Scientist: What is the target here, and what are we starting from?

Colleague: The target is a Roadblock/LAMTOR2 domain-containing protein from Candidatus Lokiarchaeota, and the sequence may be just one domain of it. The binder is a nanobody of 124 residues. Both are numbered sequentially along the chains shown.

Target sequence: MDIEQLIPEFNAFQQEFPDFDLFIILASDGEVLYSSNPEKVNPEETRSLMHAWLKRESACMFGQKRYPILSWEPLQFAARNVKGKDALVGTITQSSYYLLAHLKAGAELAPAIGAIQLNRKFWKLI

Starting nanobody: QVQLQESGGGLVQAGGSLRLSCATSTHLSSRYVMAWFRQAPGKEREFVAVLFLRTGITDYANSVKNRFTISRDNAKNTVYLQMNSLKPEDTAVYYCAAGTRPTGIHYPNRYDNWGQGTQVTVSS

Predicted complex (target, then binder):
């Protein structure tokens, strides 16, 4: 489906999993193809983030916070800000888009589970 | 080349409403994406709202969600931005934009056609 058709899908997914508060679709080079909250997204950070994910670096920066990376797997990216206790999770889609999402501090979902739910929902949609 | 002309800006008190219009010089085919951006003094132009003409799907910056509505009147070749519950932070020059690329829609460089802008000033 086209990227704009994901907008209602992100809304429905957030209603089911309210610990998520941000969704981003990235190209492999980190170009921002879509964001549910563009005010929270710095395109230079997303470029560095994709580099860190694909090159298996130890941490990435997002929202001017440092997130040590716990998993670099294409289906199950996870990184956690230790101080704030919030997380970034992500997954590749069937057409090789990269879906990144933010989990709020105090989330009941573990980051790895959050990445699995993203993959299960969105793998075939793009 | 599509030409865009905004109108409807002005001075309004906080809590008030305003409707901006963006007239297009010709009927826009369904492959167009229409958007509103705004620019406050000393700031970069920021995304406000988007309407995908093919699907009718809309999206909004979080700062304006549930207060602003983008819509279209095909019969008048006009896109609107209804702005309710206005805040002093909404003060800016508002720009209408049109493009054909469906990704990166939050970034001004994805839009090929721009209006001249209309000033909205919200007093406290």
């Amino acid at each position: 489906m086209d990227i704009e058709q994901l907008i209602p899908e992100f809304n429905a997914f957030q209603q089911e999993f309210p610990d998520f508060d941000l969704f981003i679709i990235l190209a492999s080079d980190g170009e921002v193809l879509y964001s549910s909250n563009p005010e929270k997204v710095n395109p230079e950070e997303t470029r560095s983030l994709m580099h860190a994910w694909l090159k298996r670096e130890s941490a990435c920066m997002f929202g001017q916070k440092r997130y040590p990376i716990l998993s670099w797997e294409p289906l199950q990216f996870a990184a956690r800000n230790v101080k704030g206790k919030d997380a970034l999770v992500g997954t590749i889609t069937q057409s090789s888009y990269y879906l990144l999402a933010h989990l709020k501090a105090g989330a009941e979902l573990a980051p790895a589970i959050g990445a699995i739910q993203l993959n299960r929902k969105f793998w075939k949609l793009i | 080349q599509v030409q865009l002309q905004e109108s409807g800006g002005g001075l309004v008190q906080a809590g008030g409403s305003l409707r901006l219009s963006c007239a297009t010089s010709t009927h826009l085919s369904s492959r167009y994406v229409m958007a509103w951006f705004r620019q406050a003094p000393g700031k970069e132009r920021e995304f406000v709202a988007v309407l995908f003409l093919r699907t009718g799907i809309t999206d909004y910056a979080n700062s304006v969600k549930n207060r602003f509505t983008i819509s279209r009147d095909n019969a008048k070749n006009t896109v609107y931005l209804q702005m309710n519950s206005l805040k002093p932070e909404d003060t800016a020059v508002y720009y209408c934009a049109a493009g054909t690329r469906p990704t990166g829609i939050h970034y001004p460089n994805r839009y090929d056609n721009w209006g001249q802008g209309t000033q909205v000033t919200v007093s406290s």

Scientist: Where does the nanobody sit?

Colleague: On the target's first residues, M1 and D2, the helix that follows (I3 to P8), the strand L33 to S35, and the loops around E31 and N37 to V41. It is a mixed surface: greasy patches from I3, I7, L33 and P43, with acids at D2, E4, E31 and E39. In the starting model, the binder's CDR2 lies over the helix. F52, T55 and I57 pack there, R54 forms salt bridges with D2 and E4, and D59 packs on I7 and H-bonds to Y34. CDR3 covers the strand, where G104 pairs backbone to backbone with L33, H106 and Y107 pack nearby, and R110 forms a salt bridge with E31.

Scientist: How much of this is measured?

Colleague: None of it. The structures and the binding outcomes all come from a model, and whether any of these designs really binds is unknown.

Scientist: Round 1 makes two changes to the start: R to G at position 54 and I to F at position 57. Is binding gained or reduced?

Colleague: Reduced, and by a large margin, in the prediction. The model finds no reliable way to dock this variant, so there are no new contacts to read. What is at stake is R54's pair of salt bridges with the target's D2 and E4, and I57's packing on E4, Q5 and I7. Glycine has no charge to offer those acids, which probably hurts, but the larger F57 arrives with it and the blame can't be divided. The start remains the running best.

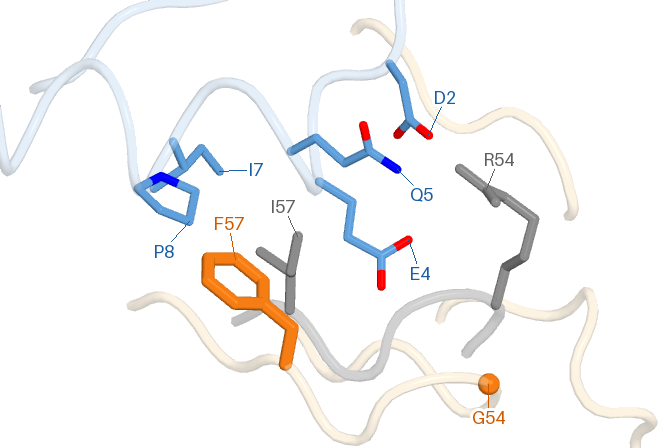
Close-up of R to G at position 54 and I to F at position 57, with the old side chains gray, the new ones orange and the target's D2, E4, Q5, I7 and P8 blue. Only one of the repeated predictions is pictured each time, with dashes for its possible hydrogen bonds; a bond that most other predictions lack is treated as absent in the text.

Scientist: Round 2 goes back to the start and pairs I to V at position 57 with R to N at position 110. Does that help or hurt?

Colleague: It's predicted to hurt, plainly though not drastically. V57 still packs on the target's E4 and I7 and touches P8 instead of Q5. At the CDR3 end, N110 has no steady partner where R110 had its salt bridge with E31, and Y107 loses its packing on P43. The likely reason is charge: asparagine is neutral and can't replace that salt bridge. The start stays in place.

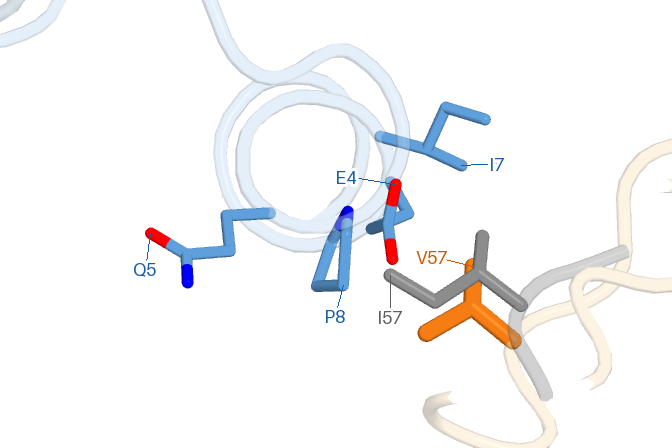
Close-up of I to V at position 57, with the target's E4, Q5, I7 and P8.

Scientist: Round 3 keeps I to V at position 57 but puts S at position 110 instead, again on the start. Is this variant likely to gain or lose affinity?

Colleague: Likely to lose affinity, and heavily, by the model's reckoning. No dependable docked structure comes out. Serine gives up the charge facing the target's E31 just as asparagine does, so that alone doesn't explain why this pair falls further than round 2. The contacts leave that open. The start is still the running best.

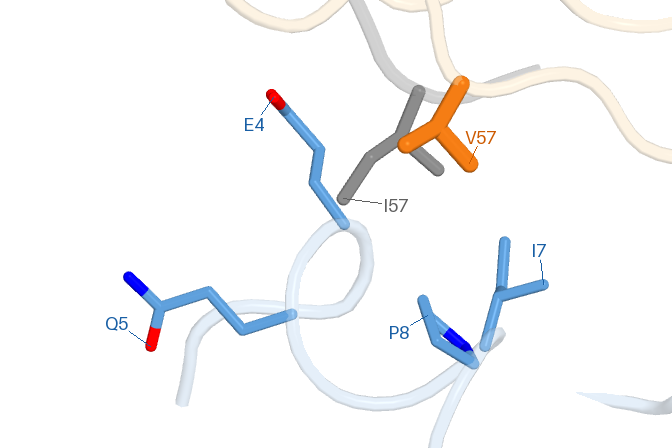
Close-up of I to V at position 57, with the target's E4, Q5, I7 and P8.

Scientist: Round 4 changes F to A at position 52 and R to Q at position 54, on the start. Favourable or unfavourable for binding?

Colleague: Strongly unfavourable, as predicted. The model can't place the variant with any certainty. F52 packs on the target's E4, and R54 bridges D2 and E4. Alanine is much smaller than phenylalanine and glutamine carries no charge, so both changes plausibly weaken the hold on the helix, but they aren't separated. Neither is kept.

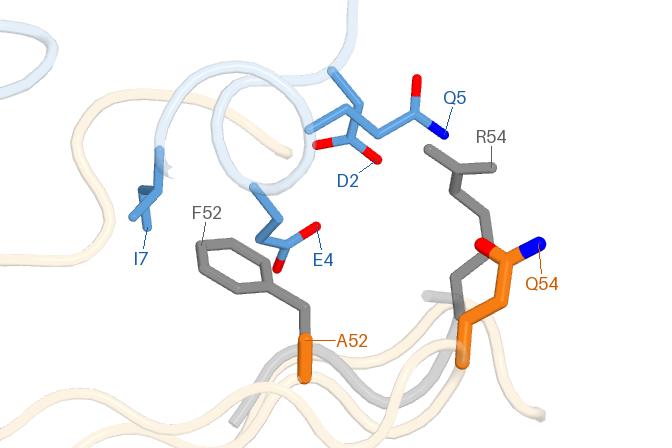
Close-up of F to A at position 52 and R to Q at position 54, with the target's D2, E4, Q5 and I7.

Scientist: Round 5, also on the start, takes R to K at position 54 and D to R at position 59. What is the impact on the bound state?

Colleague: The bound state is badly destabilised in the prediction, with no pose worth trusting. K54 keeps the positive charge that suits D2 and E4, so suspicion leans towards position 59. There the small acid D59 packs on the target's I7 and H-bonds to Y34, and arginine is both larger and oppositely charged. That is an inference, since the two changes come together. The start carries on.

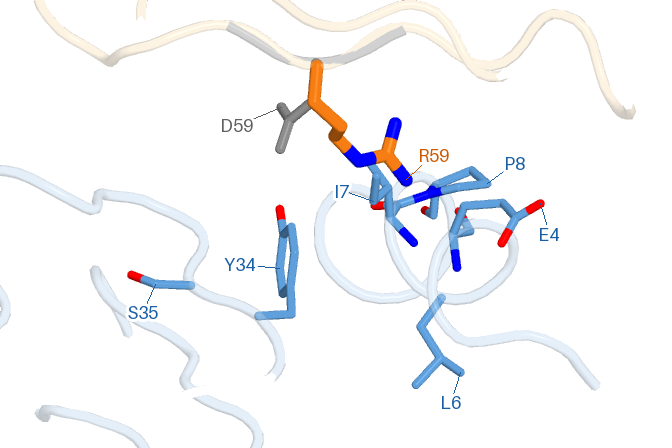
Close-up of D to R at position 59, with the variant laid onto the earlier design's pose and the target's E4, L6, I7, P8, Y34 and S35 drawn.

Scientist: Round 6 puts S at position 54 in place of R, and R at position 55 in place of T. Is binding gained or reduced?

Colleague: Gained, plainly, in the model. The positive charge has in effect moved one residue along CDR2. S54 now only grazes the target's E4, while R55 forms salt bridges with D2 and E4, packs on E4 and makes a backbone H-bond to it. F52 also picks up I3 and I7, and G56 adds a backbone H-bond to E4, though I57 lets go of Q5. Charge pairing from position 55 probably contributes. Both changes enter the running best.

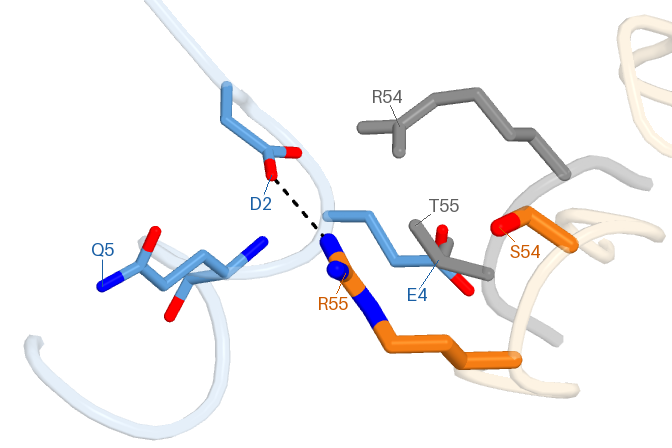
Close-up of R to S at position 54 and T to R at position 55, with the target's D2, E4 and Q5.

Scientist: Round 7 adds G to S at position 99 and R to N at position 110 to that running best. Help or hurt?

Colleague: Hurt, plainly, according to the prediction. Position 99, in CDR3, has no steady contact with the target before or after. N110 again leaves E31 without its salt bridge, the likeliest cause. Other contacts slip too: D59 loses its H-bond to Y34, S63 a backbone H-bond to E39, and H106 its packing on S35, while I57 gains P8. The running best is unchanged.

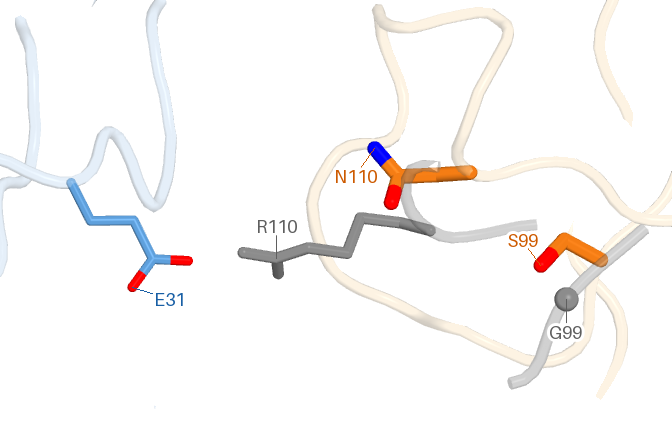
Close-up of G to S at position 99 and R to N at position 110, with the target's E31.

Scientist: Round 8 swaps S to V at position 54 and R to P at position 55. Would you expect this variant to gain or lose affinity?

Colleague: To lose it, by a wide margin, on the model's evidence. The docked arrangement is no longer defined. S54 has little to lose, but R55 holds D2 and E4 by charge and E4 by its backbone as well. Proline is uncharged and rigid, so it looks like a poor stand-in, though V54 comes along with it. Both are dropped.

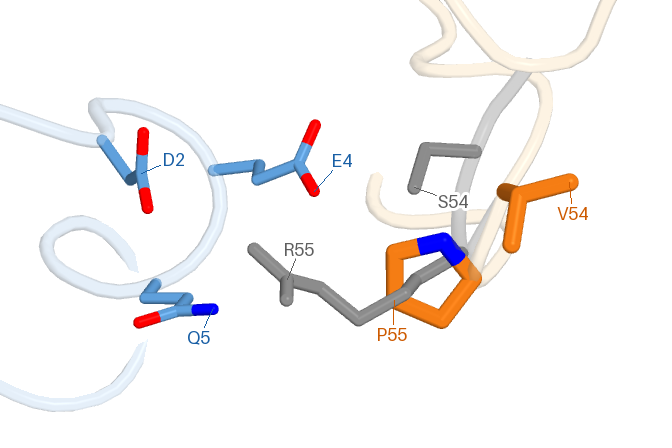
Close-up of S to V at position 54 and R to P at position 55, with the target's D2, E4 and Q5.

Scientist: Round 9 tries F to Y at position 52 and G to Y at position 104. Favourable or unfavourable?

Colleague: Very unfavourable in the prediction, and the model offers no settled pose. F52 packs on the target's I3, E4 and I7, and tyrosine would bring a polar group into that largely greasy contact. G104 pairs backbone to backbone with L33, where a bulky side chain could crowd the strand. Either could be responsible. The running best keeps F52 and G104.

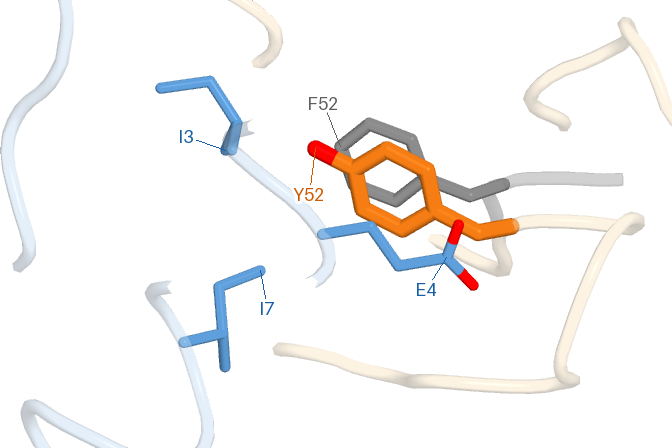
Close-up of F to Y at position 52, with the target's I3, E4 and I7.

Scientist: Round 10 has G to H at position 56 and I to K at position 57. What happens to the bound state?

Colleague: It is predicted to be severely destabilised, and its contacts can't be read. In the running best, G56 and I57 each make a backbone H-bond to the target's E4, and I57 also packs on E4 and I7. Lysine's charge is a poor match for greasy I7, which may matter, but H56 is a second suspect. Neither change is kept.

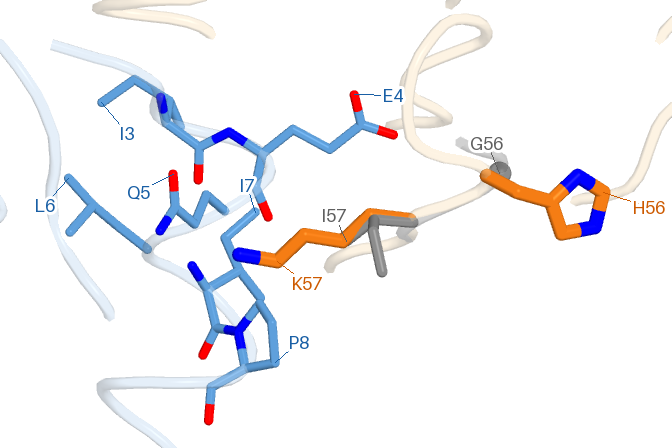
Close-up of G to H at position 56 and I to K at position 57, with the variant laid onto the earlier design's pose and the target's I3, E4, Q5, L6, I7 and P8 drawn.

Scientist: Round 11 is S to K at position 54 with G to D at position 56. Is binding gained or reduced?

Colleague: Reduced, plainly, as modelled. K54 does gain a salt bridge with the target's D2. But D56 loses the backbone H-bond to E4, I57 loses its own, F52 comes off I3, and S63 drops a backbone H-bond to E39. An acid at 56 would sit close to acidic E4, so repulsion is a reasonable guess. The running best still has S54 and G56.

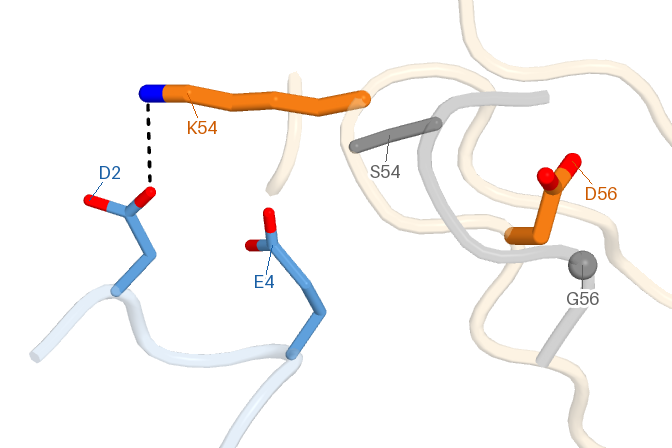
Close-up of S to K at position 54 and G to D at position 56, with the target's D2 and E4.

Scientist: Round 12 moves to CDR3: P to R at position 102 and G to A at position 104. Does it help or hurt?

Colleague: It helps, plainly, in the prediction. P102 hardly meets the target's I3, whereas R102 forms salt bridges with D2 and E4. A104 keeps the backbone pairing with L33, and I57 gains contact with P8. A second positive charge near those two acids is the probable benefit, though A104's share isn't isolated. Both changes join the running best.

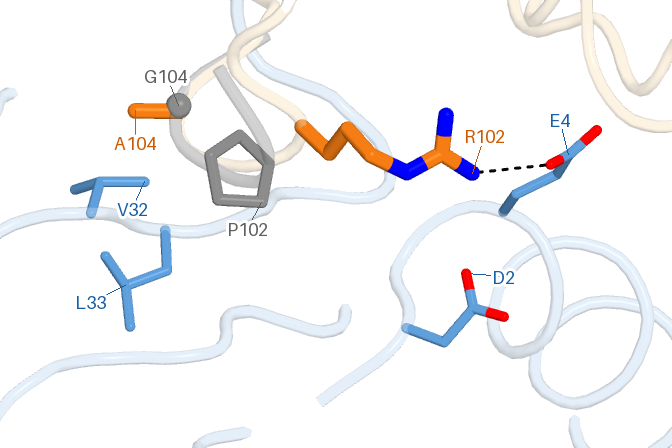
Close-up of P to R at position 102 and G to A at position 104, with the target's D2, E4, V32 and L33.

Scientist: Round 13 changes R to K at position 55 and T to A at position 103. Likely to gain or lose affinity?

Colleague: Likely to gain affinity, and plainly, if the model is right. K55 repeats what R55 does by now: a backbone H-bond to the target's E4, and packing on E4 and Q5. A103 packs on M1 and L33, where T103 made only light contact. Small, nonpolar alanine may suit those greasy neighbours better. R102 gains a backbone pairing with I3 and packing on D2, and I105 reaches I3, while D59 loses its H-bond to Y34. K55 and A103 are carried forward.

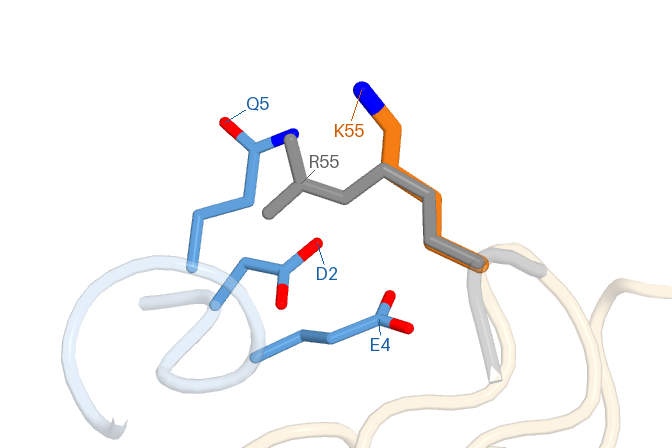
Close-up of R to K at position 55, with the target's D2, E4 and Q5.

Scientist: Round 14 replaces R with I at position 102 and A with D at position 103. Favourable or unfavourable?

Colleague: Strongly unfavourable, the model predicts, with the binder's placement left uncertain. I102 can't form R102's salt bridges with D2 and E4, and D103 would put a charge where A103 packs on M1 and L33. Both are plausible costs, and they can't be weighed separately. The running best stands.

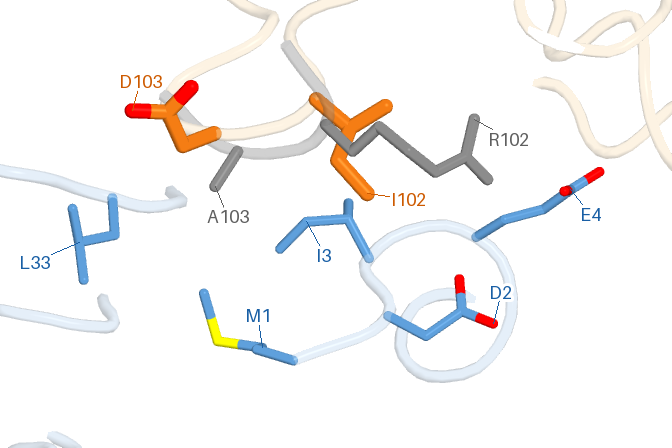
Close-up of R to I at position 102 and A to D at position 103, with the target's M1, D2, I3, E4 and L33.

Scientist: Round 15 brings back the pair from round 3, I to V at position 57 and R to S at position 110, now on the running best. How does the bound state respond?

Colleague: It is essentially unaltered in the prediction. V57 keeps the backbone H-bond to the target's E4 and packing on E4 and I7, giving up Q5 and P8. S110 has no steady contact, but R101 now forms a salt bridge with E31, which probably makes up for the missing charge. With no gain, the running best keeps I57 and R110.

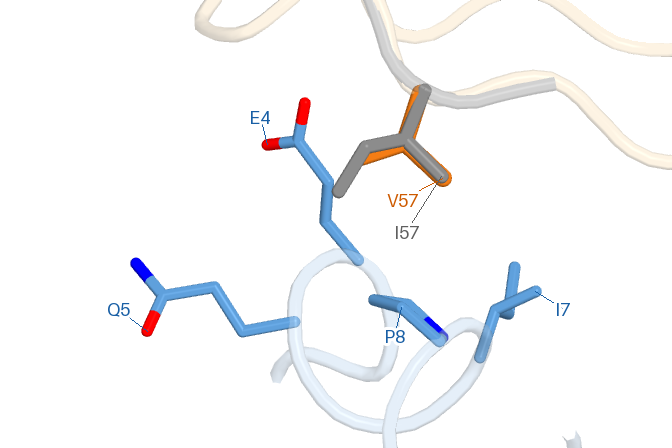
Close-up of I to V at position 57, with the target's E4, Q5, I7 and P8.

Scientist: Round 16 sets P at position 55 in place of K, and G at position 104 in place of A. Is binding gained or reduced?

Colleague: Reduced, by a large margin, in the model, which gives no firm pose. K55 makes a backbone H-bond to the target's E4 and packs on E4 and Q5. A104 pairs with L33, but G104 did the same in earlier designs. That points towards rigid, uncharged proline as the likelier problem, without proving it. The running best is kept.

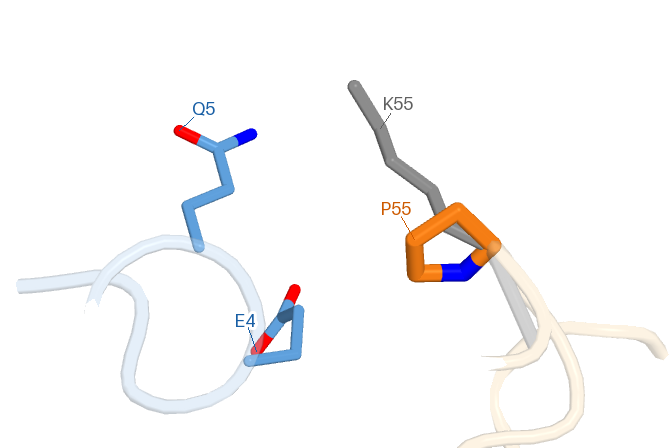
Close-up of K to P at position 55, with the target's E4 and Q5.

Scientist: So which design comes out on top?

Colleague: The one from round 13, with S54, K55, R102, A103 and A104. It is predicted to bind far better than the start.

Final nanobody: QVQLQESGGGLVQAGGSLRLSCATSTHLSSRYVMAWFRQAPGKEREFVAVLFLSKGITDYANSVKNRFTISRDNAKNTVYLQMNSLKPEDTAVYYCAAGTRRAAIHYPNRYDNWGQGTQVTVSS

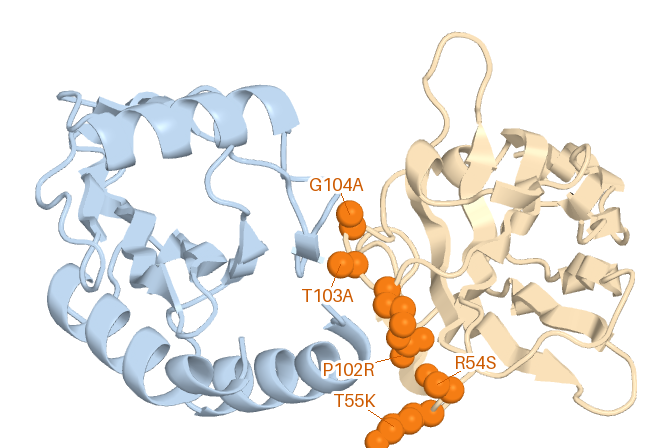
The whole final complex, with the target pale blue, the binder pale orange, and the side chains that differ from the start shown as orange spheres.

Scientist: What does this target want from a binder?

Colleague: The predictions favor positive charge facing the target's D2 and E4. Arginine at 102 supplies it, and position 55 does well with arginine or lysine; both variants with proline at 55 fail badly. Once 55 is basic, serine suffices at 54. Over the helix, they favor phenylalanine at 52 and isoleucine at 57, with valine at 57 tolerated in one background. Glycine at 56 looks best kept, since histidine and aspartate there both came in losing pairs.

Along the strand, small residues suit 103 and 104: alanine at 103 against M1 and L33, and glycine or alanine at 104, where the backbone pairs with L33. Something basic should also answer E31, usually R110, though R101 can apparently step in. The things to avoid are acids near D2 and E4, charge against the greasy patches, and probably arginine at 59. Most changes came in pairs, so these are leanings, not isolated effects.